User: How can a small binder grip a helical surface where alanines and methionines lie among polar and charged side chains? My target is an ESX-1 secretion-associated protein from Mycobacterium aquaticum, and the binder is a 70-residue minibinder.

Target: MSFSDFRFIAVCRANSRVRIQVEEKDTSMAYSESGWEDDDPLTRAIEQAFCAGKRAAQASRAAQAAQRSAADTVEKSADSHERCATTYDEAARHCGPAGRRDNREHAARHRQFARQDREMAEQLRQMAESYSAGYYAPPPSLL

Starting binder: SDKFVEKFKKFFDAVIKASDDSGVSSEIESQIKKIFQKMLKDLEERQKEFDEGEELEEELKKKKKKKKKK

A model of the two together, with the target as the first chain:
Amino acid sequence: MSFSDFRFIAVCRANSRVRIQVEEKDTSMAYSESGWEDDDPLTRAIEQAFCAGKRAAQASRAAQAAQRSAADTVEKSADSHERCATTYDEAARHCGPAGRRDNREHAARHRQFARQDREMAEQLRQMAESYSAGYYAPPPSLL
Amino acid sequence: SDKFVEKFKKFFDAVIKASDDSGVSSEIESQIKKIFQKMLKDLEERQKEFDEGEELEEELKKKKKKKKKK
Repeated sequence: MSFSDFRFIAVCRANSRVRIQVEEKDTSMAYSESGWEDDDPLTRAIEQAFCAGKRAAQASRAAQAAQRSAADTVEKSADSHERCATTYDEAARHCGPAGRRDNREHAARHRQFARQDREMAEQLRQMAESYSAGYYAPPPSLL
Repeated sequence: SDKFVEKFKKFFDAVIKASDDSGVSSEIESQIKKIFQKMLKDLEERQKEFDEGEELEEELKKKKKKKKKK
């Protein structure tokens, strides 16, 4: 996984929460003067836009919470990998040369996994901030 | 042991549902899926090494308990 994926999330703005079919409303005022049920179509479209806006805000908060919870989960994974790495270092102190090298290799791999987990957590938190910021998300610098 | 993978998968599902409910474009949702799927795959591939590290941890804890009779 690459850090360049952050740039896409940074442009996730409130306007990507599409205004519902406003441009398909060719039933605009010119057509309402032709005797159609004017207040029903326009009133209903306005009400649907407000409801969609409420649902989008609620969904955005739910996505934020889920992304932060996922970040917390991978942070705990990172902590566990660091503990495993320390355990392998301890085991290496009681080994001969071949066992020492093998255990140190395992420790290094776990430390690499911990770093990857912390990078995942950072990406998830930046995605969550992009949801909350909408318009002014000054999003992840291109890394 | 733990279910970092299972917890992550639960939150991935929640993010996708929230994206559907918010009406984001299919392109944005696809990119979110790709990011989460890559993370999930990485977590799944490392599970065996994680389990091995937990087993070593438990083994060394047993040895430390035995050494406390000094």

Reply: It has to cover nonpolar surface while leaving polar groups with partners or access to water. Every structure and binding outcome here comes from computation, not measurement. Each mutant is compared with the reference, the best binder so far.

User: Binder S22, in helix 1, rests against target A59. Is S22A predicted to retain, exceed or fall short of the starting design's binding?

Reply: It is predicted to exceed it, so S22A enters the reference. A22 still meets target A59, while binder E57 loses its packing against target T87. A methyl group probably suits the nonpolar alanine neighbour better than a hydroxyl does.

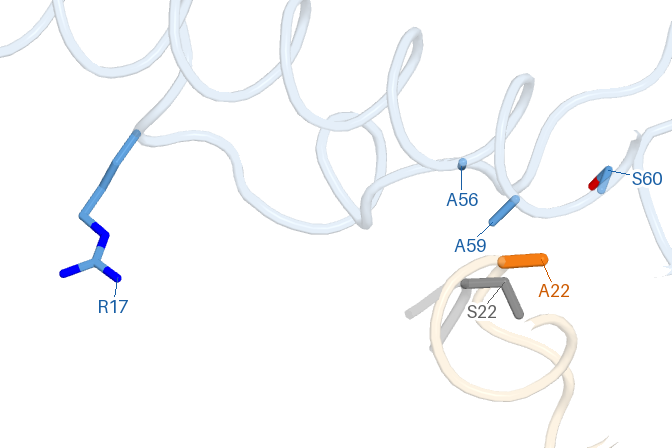
S22A is shown with the old side chain in gray, the new one in orange, and target R17, A56, A59 and S60 in blue. Dashes in these pictures mark polar contacts in a single prediction; the discussion ignores those that don't recur across predictions.

User: In helix 2, F36 touches target L124 and M127, and F50 touches target S80 and H81. Is predicted binding preserved, improved or reduced following F36Q with F50D?

Reply: Greatly reduced in the prediction, and the mutant cannot be placed reliably on the target. Trading aromatic rings for polar groups probably removes important nonpolar packing, though neither mutation can be blamed separately.

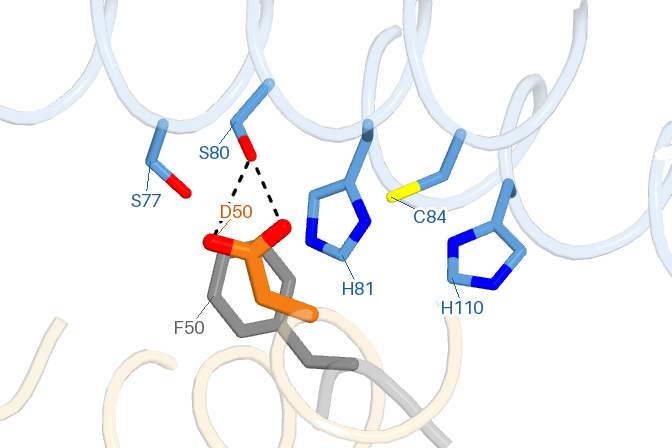
F50D is shown with target S77, S80, H81, C84 and H110.

User: In helix 1, F11 lies against target S69 and A70, while D21 grazes target A56 and A59. Would you estimate that F11H with D21A strengthens, weakens or preserves binding?

Reply: Preserves it, by this estimate, and the reference stands. H11 keeps the same partners and A21 grazes target A59, although binder I32 and D42 lose contact with target M127 and M120, respectively. Histidine's flat ring may be an adequate substitute here.

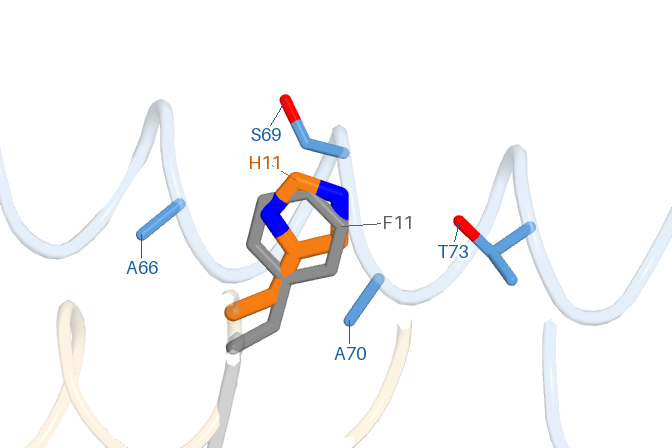
F11H is shown with target A66, S69, A70 and T73.

User: K70, at the binder's tail, has no lasting target contact. How does K70Q compare with the reference?

Reply: It retains the predicted binding and is not adopted. Q70 also stays off the target, which probably explains the indifference.

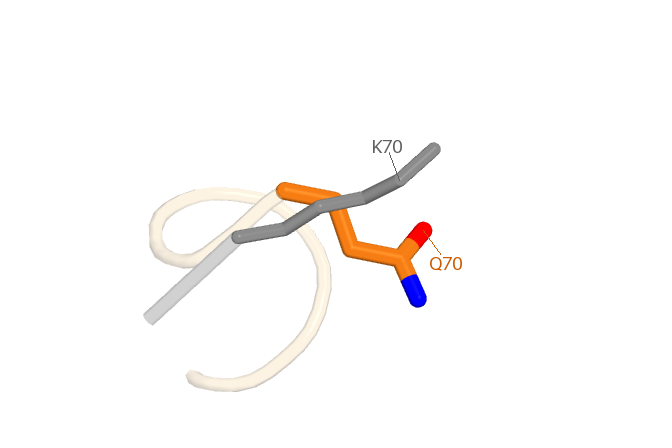
K70Q is shown with no target residue close enough to draw.

User: Binder F8, in helix 1, sits against target A70 and V74, and binder V24, in a loop, against target Y136. Is modelled binding preserved, improved or reduced following F8W with V24I?

Reply: Sharply reduced in the model, so neither mutation is kept. No dependable bound arrangement emerges. Tryptophan may be too bulky for this patch, but V24I could also contribute.

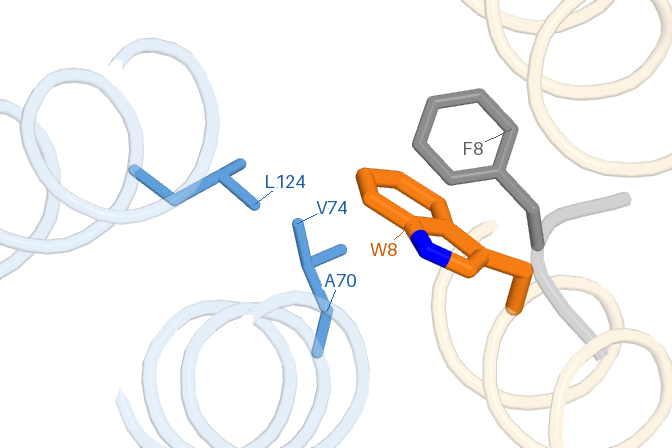
F8W is shown with target A70, V74 and L124.

User: Binder E57, in helix 2, forms a salt bridge with target R83. What is your best estimate of whether E57K strengthens, weakens or preserves binding?

Reply: Weakens it, by this estimate, so E57 stays. K57 only brushes target T87, and binder L60 loses its contact with that residue. The charge reversal removes the salt bridge and may add repulsion from target R83.

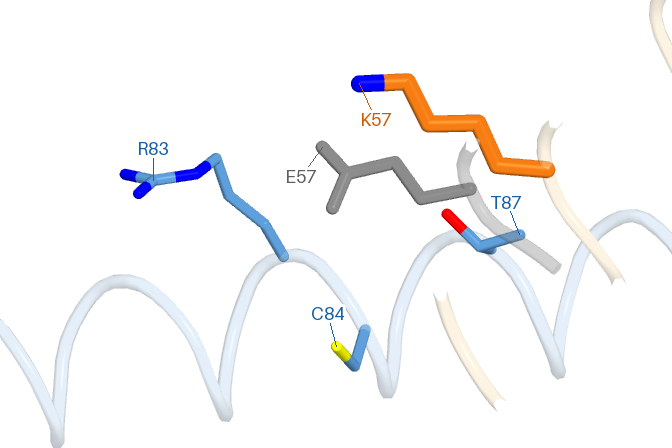
E57K is shown with target R83, C84 and T87.

User: F4, early in helix 1, covers target T73, K76, S77 and S80. Is F4H expected to retain, exceed or fall short of the reference's binding?

Reply: It is expected to retain it, and F4 stays. H4 reaches target T73, K76 and S77 but not S80. This fairly polar patch seems to accept either ring.

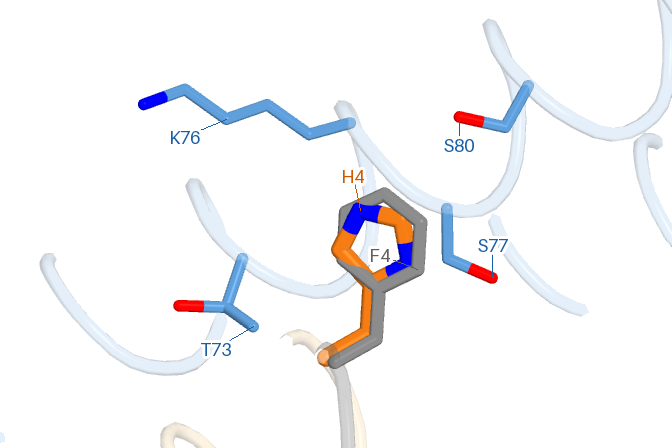
F4H is shown with target T73, K76, S77 and S80.

User: V15, in helix 1, contacts target A66 and Q67, and M39, in helix 2, contacts target M120, Q123 and L124. Is predicted binding preserved, improved or reduced following V15S with M39I?

Reply: Improved in the prediction, and both join S22A in the reference. S15 hydrogen-bonds to target Q67, and I39 nestles against target M120 and L124. Binder F36 also gains contact with target A70, and binder L60 with target E90. The new hydrogen bond, the less flexible isoleucine or both may be responsible.

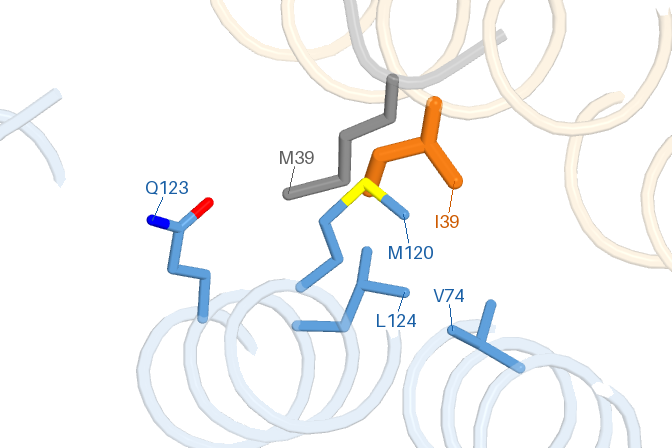
M39I is shown with target V74, M120, Q123 and L124.

User: F4 still covers target T73, K76, S77 and S80, while tail residue K69 has no regular partner. Would you estimate that F4H with K69Y strengthens, weakens or preserves binding?

Reply: Preserves it, by this estimate, leaving the reference unchanged. H4 touches target K76 and S77 and hydrogen-bonds to S80, perhaps offsetting the lost packing. Binder Y69 finds no partner.

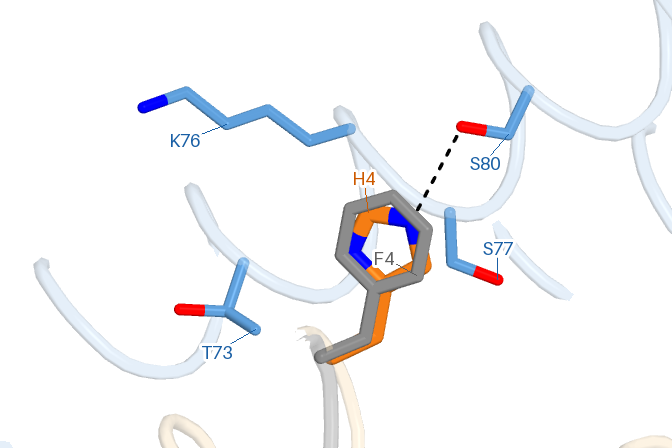
F4H is shown beside target T73, K76, S77 and S80.

User: With F4 on that same patch and K70 free of the target, how does F4H with K70Q compare?

Reply: It retains the predicted binding, and neither mutation is kept. H4 again touches target K76 and S77 and hydrogen-bonds to S80, while binder Q70 stays free. The exchange of packing for a polar bond looks roughly even.

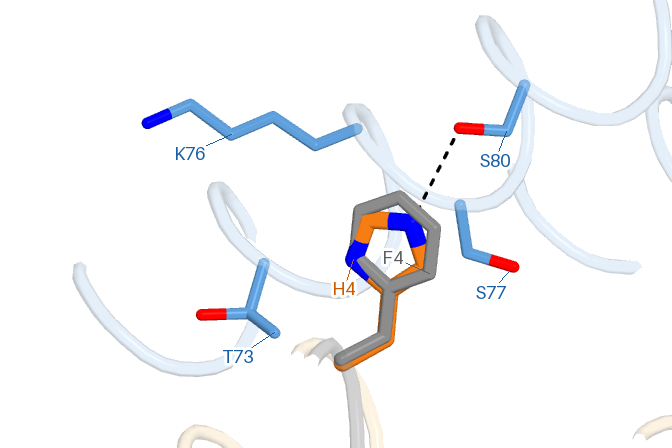
F4H is shown near target T73, K76, S77 and S80.

User: Binder F11 lies against target S69 and A70. Is computed binding preserved, improved or reduced following F11H alone?

Reply: Computed binding is preserved, and F11 stays. H11 meets the same residues, suggesting that a more polar ring can cover this spot too.

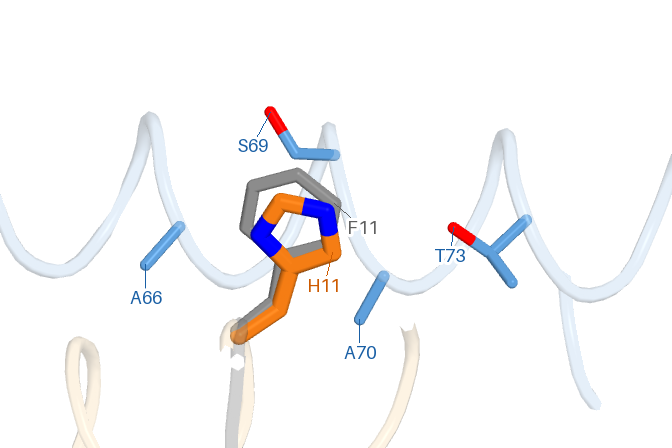
F11H is shown beside target A66, S69, A70 and T73.

User: In helix 2, I39 contacts target M120 and L124. Binder R46 leans on target H81 and F113, hydrogen-bonds to Q116 and the F113 backbone, and forms a salt bridge with D117. What is your estimate for I39L with R46I?

Reply: Binding weakens greatly, by this estimate, with no trustworthy placement of the binder. Isoleucine cannot reproduce arginine's reach, charge or hydrogen bonds, which is the likely cause, although I39L is not tested separately.

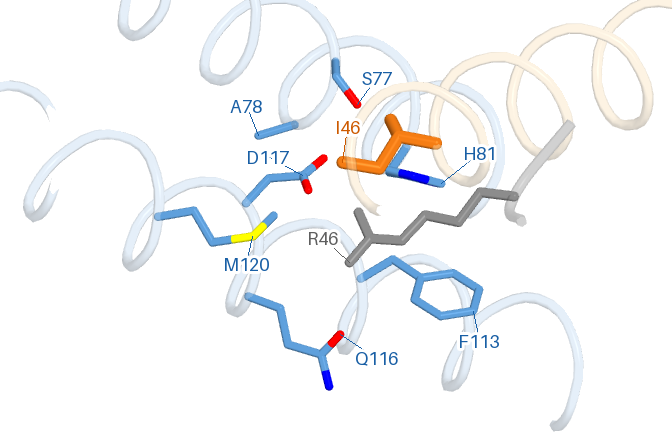
R46I is shown with the mutant laid onto the reference's pose, near target H81, F113, Q116 and D117.

User: Binder K69 makes no persistent target contact. Is K69Y alone predicted to retain, exceed or fall short of the reference's binding?

Reply: It is predicted to retain it and is not adopted. Y69 also fails to settle on the target, so its ring presumably has nothing to cover.

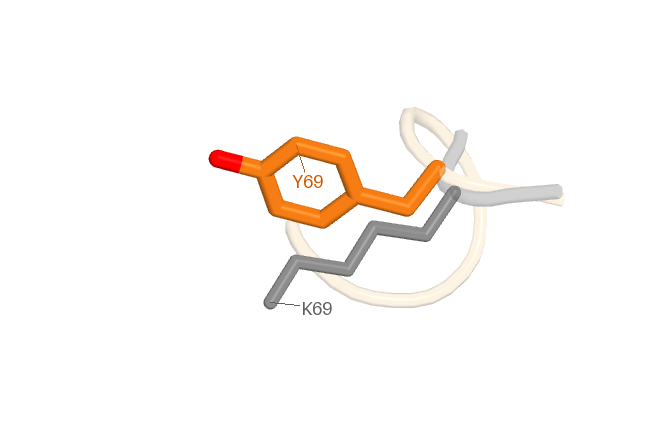
K69Y is shown with no target residue close enough to draw.

User: Binder F11 rests on target S69 and A70, and binder E57 now only skims target T87. What happens to modelled binding following F11I with E57P?

Reply: Modelled binding is greatly reduced, and the binder shifts. I11 contacts target A66, S69 and A70, P57 meets target Y88, and binder F50 gains target H110 and F113. The hydrogen bonds from binder S15 and S19 to target Q67 and Y131 vanish, as does binder D42's contact with target M120. Proline may distort helix 2, but losing the ring at position 11 could matter too.

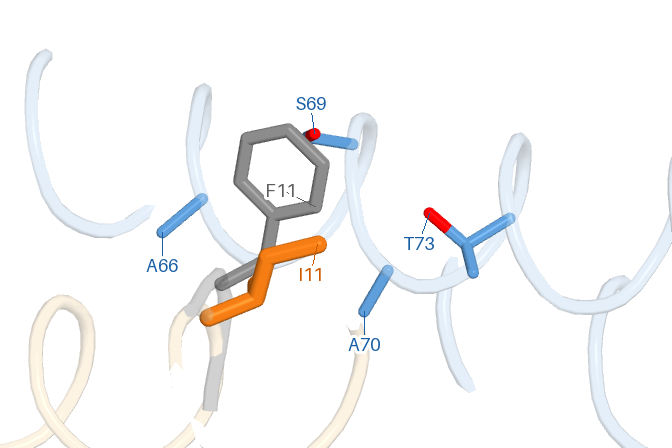
F11I is shown with target A66, S69, A70 and T73.

User: In helix 1, A18 faces target A62 and A63, and A22 faces target A59 and S60. Would you estimate that A18S with A22L strengthens, weakens or preserves binding?

Reply: Weakens it severely, by this estimate, and no convincing complex emerges. The helices probably approach too closely for leucine's bulk or serine's hydroxyl, though the two effects cannot be separated.

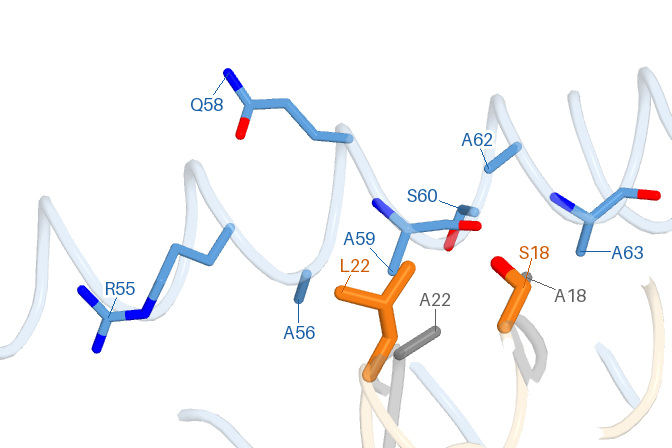
A22L and A18S are shown with the mutant laid onto the reference's pose, near target A59, S60, A62 and A63.

User: Loop residue G23 has no stable target contact, and L43, in helix 2, grazes target S77 and D117. How does G23Y with L43R compare with the reference?

Reply: Its predicted binding falls short. Y23 only brushes target A56 and A137, and R43 only target S77. Binder F4 trades target K76 and S80 for V74. Binder I35 gains target L124, and binder K38 replaces D42 against target M120. The larger side chains may disturb the fit, but these contacts give no clear explanation.

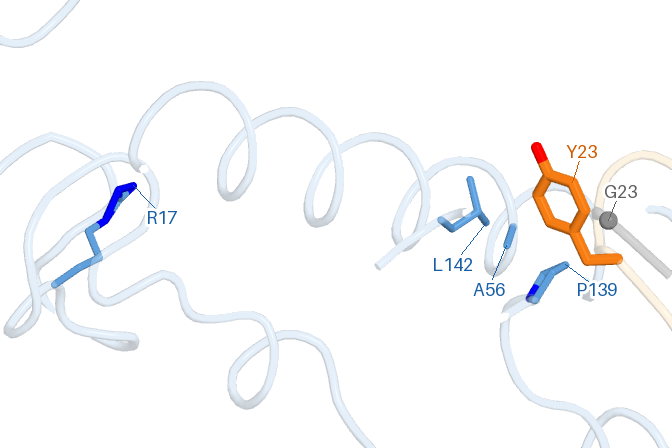
G23Y is shown with target R17, A56, P139 and L142.

User: Binder E57 skims target T87. Is predicted binding preserved, improved or reduced following E57V?

Reply: Preserved in the prediction, so the reference stands. V57 sits against target C84 and T87. Losses elsewhere may offset this: binder D42 leaves target M120, binder L56 leaves target A91, and binder R46 loses its hydrogen bond to target Q116. Position 57 apparently does not need a negative charge.

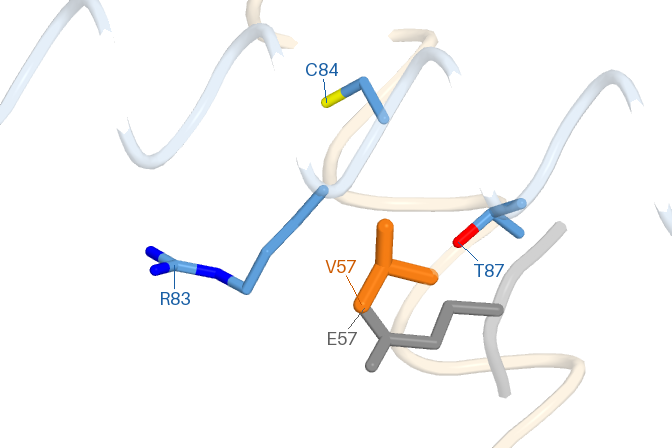
E57V is shown with target R83, C84 and T87.

User: Which design is best overall, and what does this target want from a binder?

Reply: The best carries S22A, V15S and M39I. It is predicted to bind far better than the start, and its interface is modelled with confidence.

Final binder: SDKFVEKFKKFFDASIKASDDAGVSSEIESQIKKIFQKILKDLEERQKEFDEGEELEEELKKKKKKKKKK

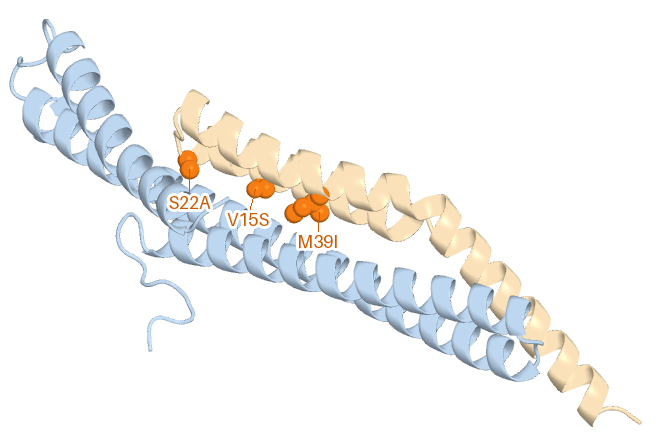
The final complex is shown with the target in pale blue, the binder in pale orange, and the side chains changed by S22A, V15S and M39I as orange spheres.

Along binder helix 1, the predictions favor alanines at 18 and 22 against the target's stretch from A59 to A63, and serines at 15 and 19 that hydrogen-bond to target Q67 and Y131. Binder F8 covers target A70 and V74, while positions 4 and 11 accept phenylalanine or histidine.

Along helix 2, they favor nonpolar F36 and I39 around target M120 and L124, F50 against target S80 and H81, and R46 bonding to target F113, Q116 and D117. The tail mutations make little difference.

They disfavor lysine at binder position 57. With less certainty, because these mutations come in pairs, they also argue against extra bulk at 8 or 22, polar replacements at 18, 36 or 50, losing R46, proline in helix 2, and G23Y with L43R.